# Reading a nanobody interface on a DUF5679 protein, one mutation at a time

An arginine on one of the target's strands is the most distinctive residue of this site: in the starting model, two of the nanobody's glutamates pair with its charge while a leucine rests against it. The target is a bacterial DUF5679 domain-containing protein, possibly just one domain of it.

Target sequence: MAILNFPEFTRDSDEFWAAIPMQYREQILSNVFCSRCREAVEIVDYSDAIIKGDLLLKGKCATCGHDVARLVEGS

Starting nanobody (VHH): QVQLVETGGGLVQPGGSLRLSCTASGFSVGLAYLHWVRQAPGKGLEWLSGINSFIDDTFYADSVKGRFTISRDNAKNTLYLQMNSLQPDDTAVYFCAKERLLITGVEEYYWGQGTQVTVSS

Backbone model:
């Protein structure tokens, strides 16, 4: 029986995101600053990407549709 | 490893201008969420301006909008705050800060040591 090992450099952004407990994911998604609304908003229609070991979420403000982004640091 | 060093503060007369610099190490200013914050004597922290380099978005507190401009220079890995029309109530220690969001949803900040700006006639 083989033990599946993930090399750290091959971990994709979906795996990073899915590994975060759901309650923390919900906090992250609702704590994104929108410069048009001038407050923390919910991000919708977002994508994820790995940037130098960190997770970048890019999407739209749920309230006004303005572009928003949030970096989640893995360390 | 992450370090922020503010420079460019000093004494300036009312109506004057000053440009603050924040030199970063341990990360790229082009891949960060950065802020300018100040603390007047005996007062709490006041957020002034931010830049979200991931989407090239800048934003300002109402108290400084139109007078202050945030910008960055990736080649020098430096964040700037251009301050115009300075008044005595702009007197404060000015800090740059790098925002970080942990996987727990907790926000933390790396801070510089600050630079003193004094506006006095």
């Amino acid at each position: 029986m083989a033990i599946l090992n993930f090399p750290e450099f091959t971990r994709d952004s979906d795996e990073f995101w899915a590994a975060i407990p759901m309650q923390y994911r919900e906090q992250i998604l609702s704590n994104v600053f929108c410069s048009r609304c001038r407050e923390a908003v919910e991000i919708v229609d977002y994508s994820d990407a790995i940037i130098k070991g960190d997770l970048l979420l890019k999407g739209k403000c749920a309230t006004c549709g303005h572009d928003v982004a949030r970096l989640v640091e893995g360390s | 490893q992450v370090q922020l060093v503010e420079t460019g503060g000093g004494l300036v007369q009312p109506g004057g201008s000053l440009r603050l610099s924040c030199t970063a190490s341990g990360f790229s200013v082009g891949l960060a969420y950065l802020h300018w914050v100040r603390q007047a004597p005996g007062k709490g922290l006041e957020w002034l301006s931010g830049i979200n380099s991931f989407i090239d978005d800048t934003f300002y507190a109402d108290s400084v909008k139109g007078r202050f401009t945030i910008s960055r220079d990736n080649a020098k890995n430096t964040l700037y705050l251009q301050m115009n029309s300075l008044q005595p109530d702009d007197t404060a220690v000015y800090f740059c800060a790098k925002e970080r969001l942990l996987i727990t949803g907790v926000e933390e900040y790396y801070w510089g040591q600050g630079t003193q700006v004094t506006v006095s006639s």

Residues are numbered sequentially along each chain, with no antibody numbering scheme. All structures and outcomes here come from computation, and none was measured in the lab.

That arginine is R70. The binder's CDR3 meets it, along with target E73 and helical residues such as F16, Y24 and I28. CDR2 covers target F33, S35, L56 and part of the strand from H66 to L71, while the framework reaches target R38.

## 1. D57->S

Binder D57, in CDR2, hydrogen bonds to target S35 and H66. The serine variant is a poorer predicted binder than the start. It cannot be placed with confidence, so its contacts are unknown, but a shorter, neutral side chain plausibly serves those partners less well than a carboxylate.

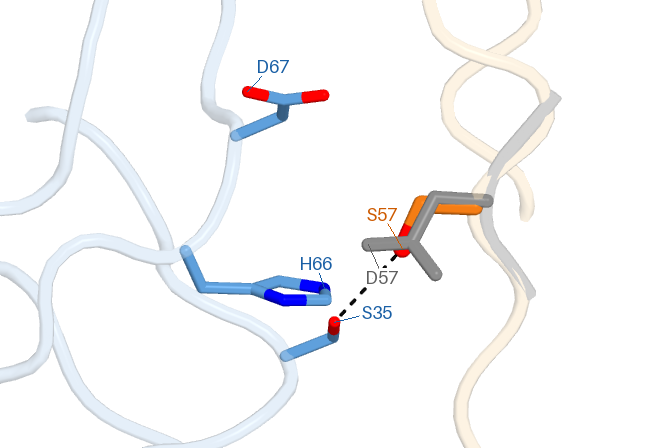
D57->S, with the old side chain in gray, the new one in orange and target S35, H66 and D67 in blue. Each close-up shows one of several predicted models, with close polar atoms joined by dashes; the discussion ignores those that don't recur across predictions.

## 2. D57->L

Leucine now replaces the same aspartate, offering S35 and H66 a similarly branched but nonpolar side chain. This is expected to reduce affinity relative to the start. No reliable pose emerges, though leucine's inability to form side-chain hydrogen bonds is a likely cause.

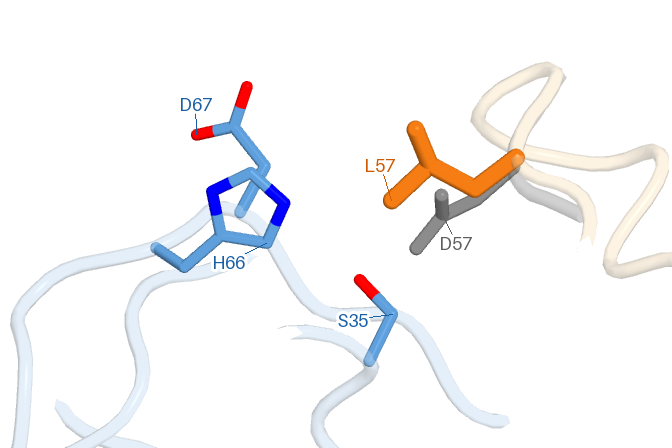
D57->L beside target S35, H66 and D67.

## 3. L101->I

In CDR3, binder L101 lies against target I28 and R70, and its backbone hydrogen bonds to that of E73. Isoleucine is predicted to be harmful, so the start remains the running best. The new geometry is uncertain. Since the two residues are isomers, the trouble probably lies in how the same bulk is arranged.

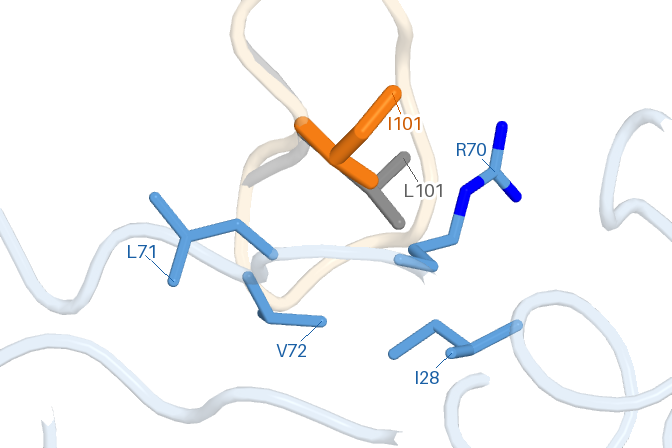
L101->I among target I28, R70, L71 and V72.

## 4. Y33->T

Binder Y33, in CDR1, only grazes target F33, A69 and R70. Threonine here gives a far better predicted binder, which becomes the running best, and T33 is carried forward.

The threonine makes no persistent contact with the target, so new contacts do not explain the gain. One possibility is that the tyrosine ring contributes little while hindering the neighbouring loops from settling onto the target.

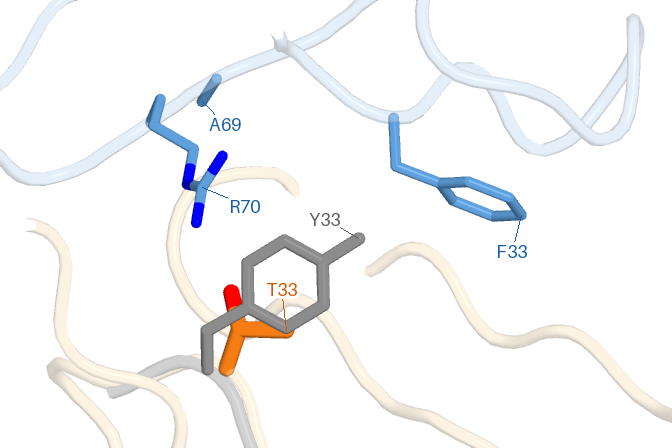
Binder Y33->T near target F33, A69 and R70.

## 5. E107->K

This mutation reverses the charge of binder E107, a CDR3 residue that leans on target R70 and forms a salt bridge with it. Against the running best, it is predicted to be damaging. The lysine sits close to R70, presumably turning an attraction into a repulsion.

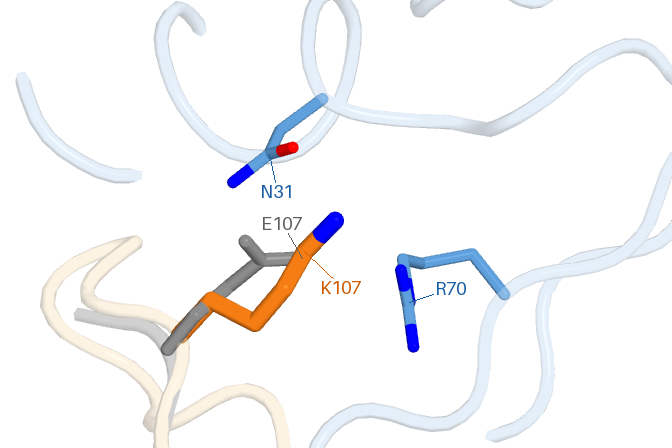
E107->K with target N31 and R70.

## 6. F59->R

The ring of binder F59, in CDR2, rests on target F33 and S35. Arginine is expected to reduce affinity sharply.

It still lies against both residues, but the hydrogen bond from the backbone of binder Y60 to target R38 disappears. A flexible, charged side chain is probably a poor substitute for a ring against F33, and it may unsettle its framework neighbour too.

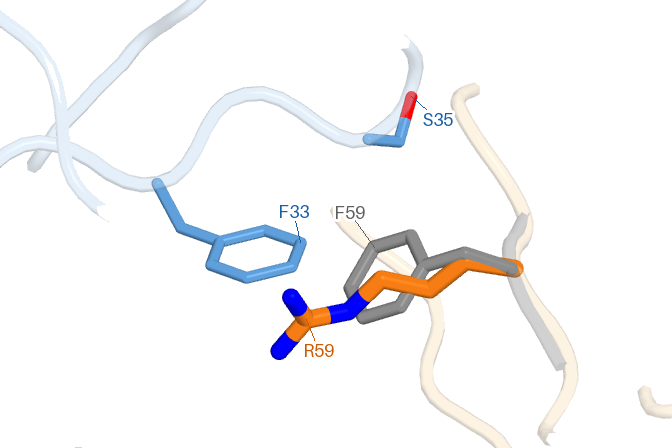
F59->R against target F33 and S35.

## 7. N52->T

Binder N52, also in CDR2, hydrogen bonds to the backbone of target A69. With threonine, the nanobody is a much poorer predicted binder, and its placement is unreliable. A backbone partner has little freedom to adjust, so the shorter threonine may simply fail to reach it.

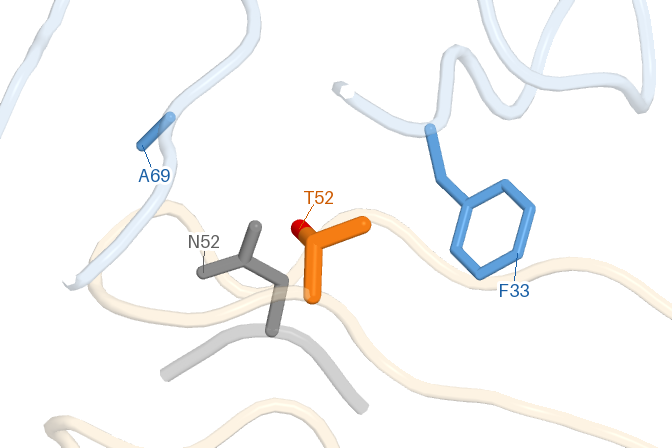
N52->T next to target F33 and A69.

## 8. I55->K

In the running best, binder I55 of CDR2 sits against the target strand at D67 and V68. Lysine is predicted to be very damaging. There is no trustworthy pose to inspect, but the result suggests that nonpolar packing on this strand is worth more than a possible charge pair with D67.

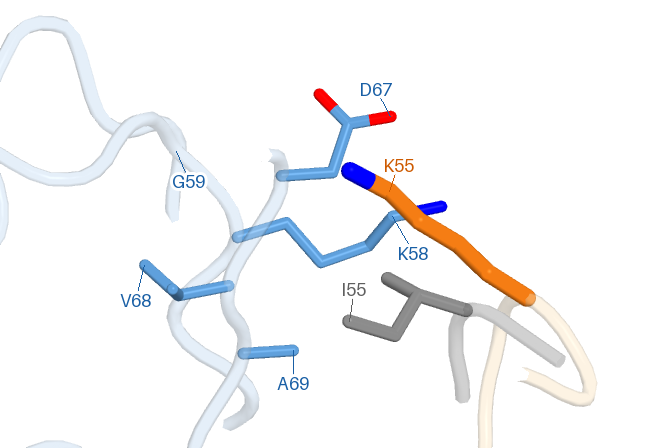
I55->K laid onto the earlier design's pose, with target K58, D67, V68 and A69.

## 9. L102->K

Binder L102, in CDR3, brushes target I28, V72, E73 and S75. Lysine is predicted to be tolerated, with no real change, and the running best keeps its leucine.

The lysine likewise only skims I28, V72 and E73. Elsewhere, binder L31 leaves target I51 and K52, and binder L101 leaves target I28. Apparently neither those contacts nor the leucine at 102 contributes much.

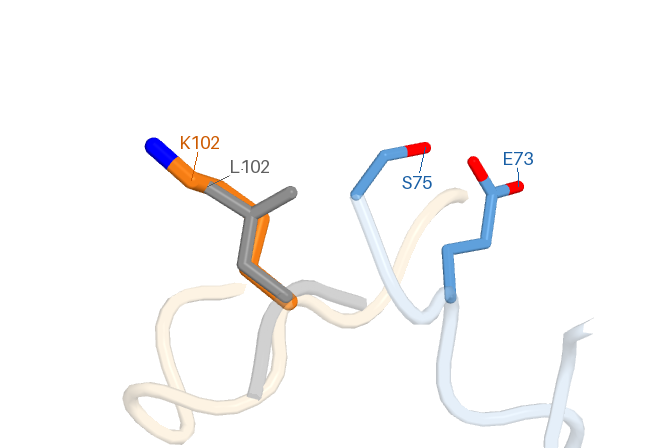
L102->K near target E73 and S75.

## 10. L101->K

Here lysine replaces binder L101, which touches target I28 and R70 and pairs its backbone with E73. A large loss of affinity is expected. The model gives no dependable arrangement, but putting a positive charge between nonpolar I28 and positive R70 is likely to be costly. Adjacent loop positions can respond very differently to the same residue.

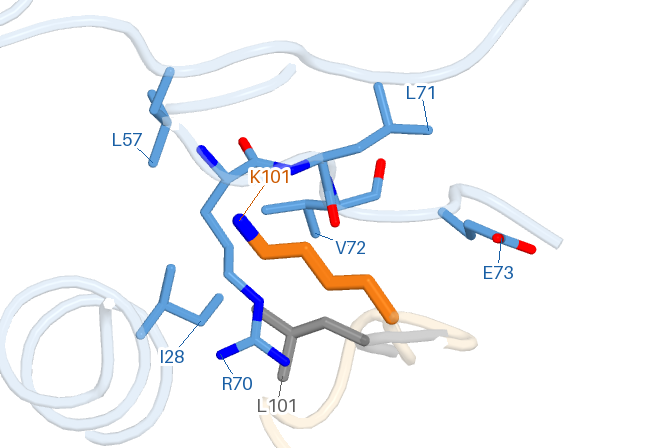
L101->K laid onto the earlier design's pose, with target I28, R70, V72 and E73.

## 11. E107->I

Isoleucine removes the charge of binder E107, the salt-bridge partner of target R70. The variant is a poorer predicted binder than the running best. The new side chain makes only glancing contact with target N31 and R70. With both a neutral and a positive replacement falling short, the negative charge looks like the useful feature.

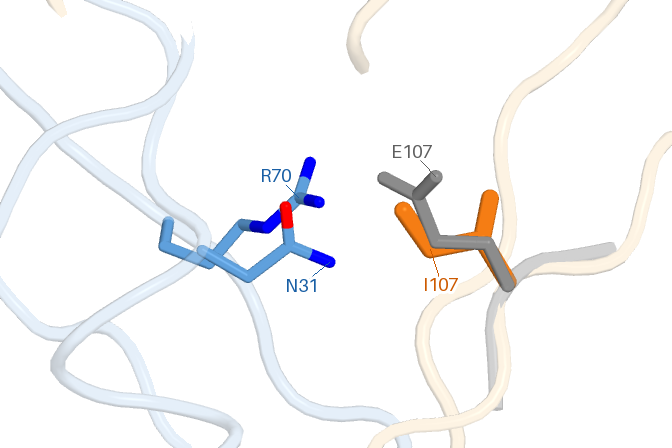
E107->I beside target N31 and R70.

## 12. L101->V

Valine shortens binder L101 by one carbon where it meets target I28 and R70. The mutation is predicted to be advantageous, and V101 joins T33 in the running best.

Valine keeps the backbone bond to E73 and the contact with R70, and touches V72 in place of I28. Meanwhile, binder E99 loses its salt bridge to R70, and binder E107 stops packing against that arginine. Isoleucine branches the same way as valine, so valine's smaller size may be what lets the loop sit more comfortably along the strand.

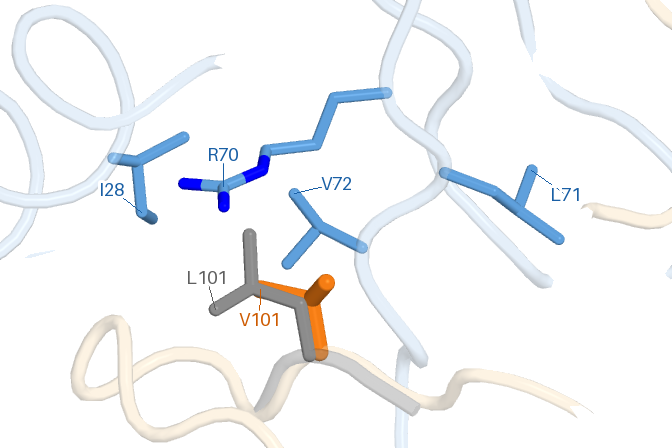
L101->V among target I28, R70, L71 and V72.

## 13. D57->Y

A large aromatic residue takes the place of binder D57 and its hydrogen bonds to target S35 and H66. This is predicted to be very harmful.

Tyrosine lies against both residues without hydrogen bonding to either. Binder E99 and E107 regain their lost contacts with R70, which evidently does not compensate. Serine, leucine and tyrosine together suggest that this spot favors a compact carboxylate.

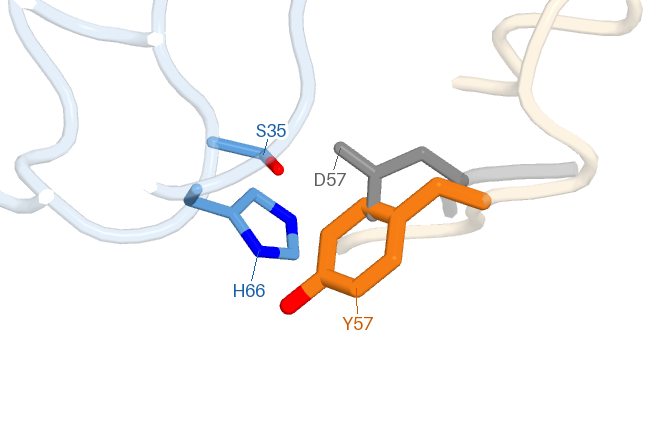
D57->Y with target S35 and H66.

## 14. V101->Q

Binder V101 touches target R70 and V72 and holds the backbone bond to E73. Glutamine makes a far poorer predicted binder, so valine stays.

The backbone bond and the packing against R70 survive, and glutamine even adds a hydrogen bond to R70, but the V72 contact goes. The new bond probably cannot repay the cost of taking an amide out of water and into partly nonpolar surroundings.

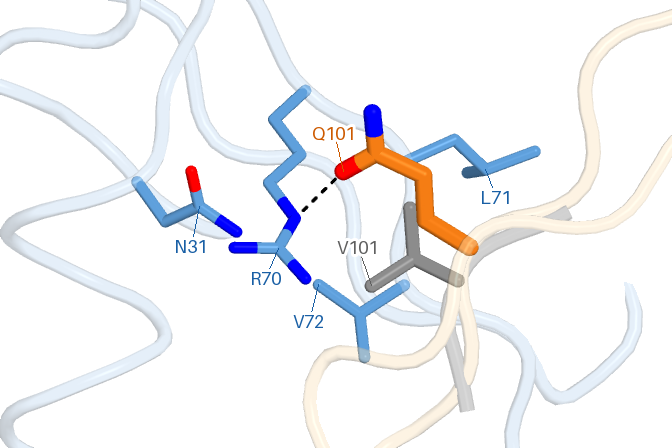
V101->Q among target N31, R70, L71 and V72.

## 15. L102->G

Glycine removes the side chain of binder L102, which now only grazes target I28 and V72. This is expected to enhance affinity, and G102 is carried into the running best.

The glycine makes just light contact with I28, V72 and E73. Around it, the backbone of binder G105 gains a hydrogen bond to target N31, while binder V101 and I103 both come away from V72. Glycine permits backbone angles that leucine and lysine disfavor, so it may let CDR3 adopt a better-fitting shape.

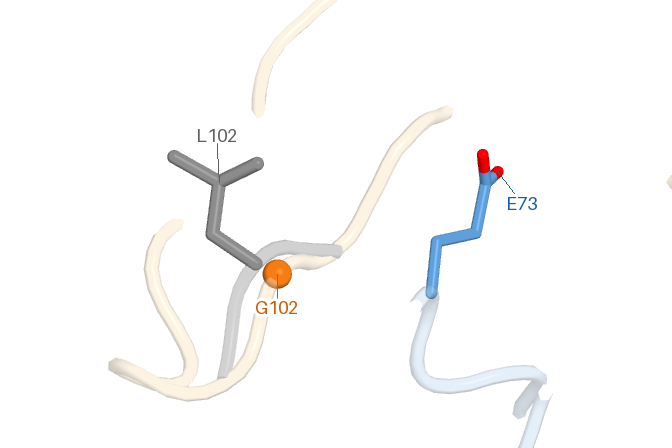
L102->G near target E73.

## 16. F54->Y

Binder F54, in CDR2, rests on target L56 and L71, and tyrosine adds only a hydroxyl to it. The mutation is predicted to be strongly damaging and is not kept.

The ring still touches both leucines, and binder L31 gains a contact with target K52, so the contacts do not explain the drop. Perhaps the hydroxyl is stranded in a nonpolar patch without a partner.

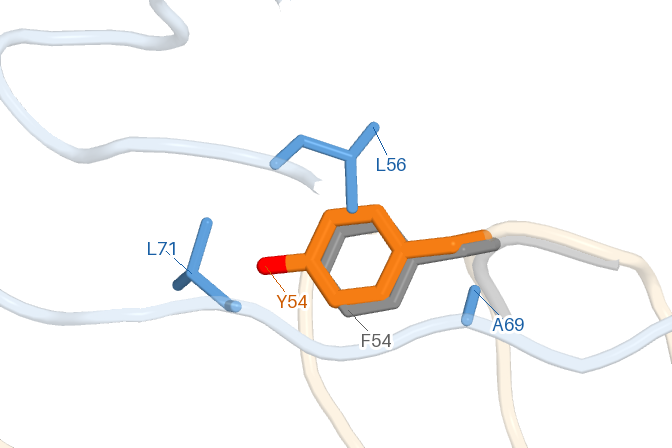
F54->Y against target L56, A69 and L71.

## The overall best design and what the target wants

The best design carries Y33->T/L101->V/L102->G. It is a far better predicted binder than the start, and its interface is modelled with confidence.

Final sequence: QVQLVETGGGLVQPGGSLRLSCTASGFSVGLATLHWVRQAPGKGLEWLSGINSFIDDTFYADSVKGRFTISRDNAKNTLYLQMNSLQPDDTAVYFCAKERVGITGVEEYYWGQGTQVTVSS

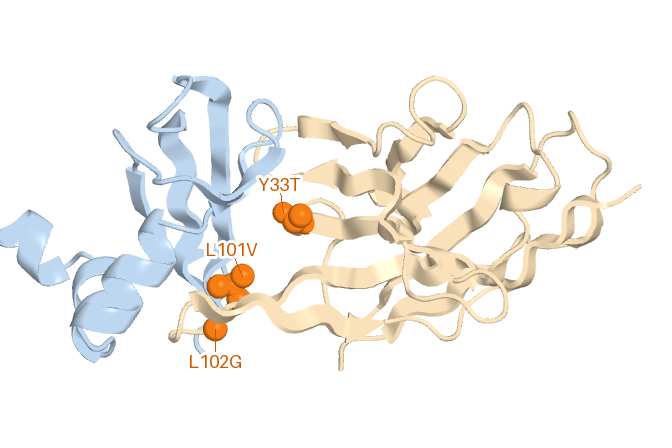
The whole final complex, with the target in pale blue, the binder in pale orange and the side chains that differ from the start as orange spheres.

In the binder's CDR2, the predictions favor phenylalanine at 54 for target L56 and L71, a nonpolar isoleucine at 55 for D67 through A69, and an aromatic ring at 59 for F33 and S35. They also favor two specific polar residues: asparagine at 52 for the backbone of A69, and aspartate at 57 for S35.

In CDR3, they favor a small nonpolar residue at 101, lying against target R70 with its backbone bonded to E73, and an acidic residue at 107 to pair with R70. At binder positions 33 and 102, where bulky side chains hardly engage the target, they prefer threonine and glycine respectively.

Other modelled contacts are untested by mutation. Binder K98 and R100 meet target E73, binder I103 and T104 cover target F16, I20 and Y24, and framework Y60 and D62 hold target R38.

The predictions argue against positive charge at binder positions 55, 59, 101 and 107, against adding polar groups at 54 or 101, and against giving up the hydrogen-bonding side chains at 52 and 57.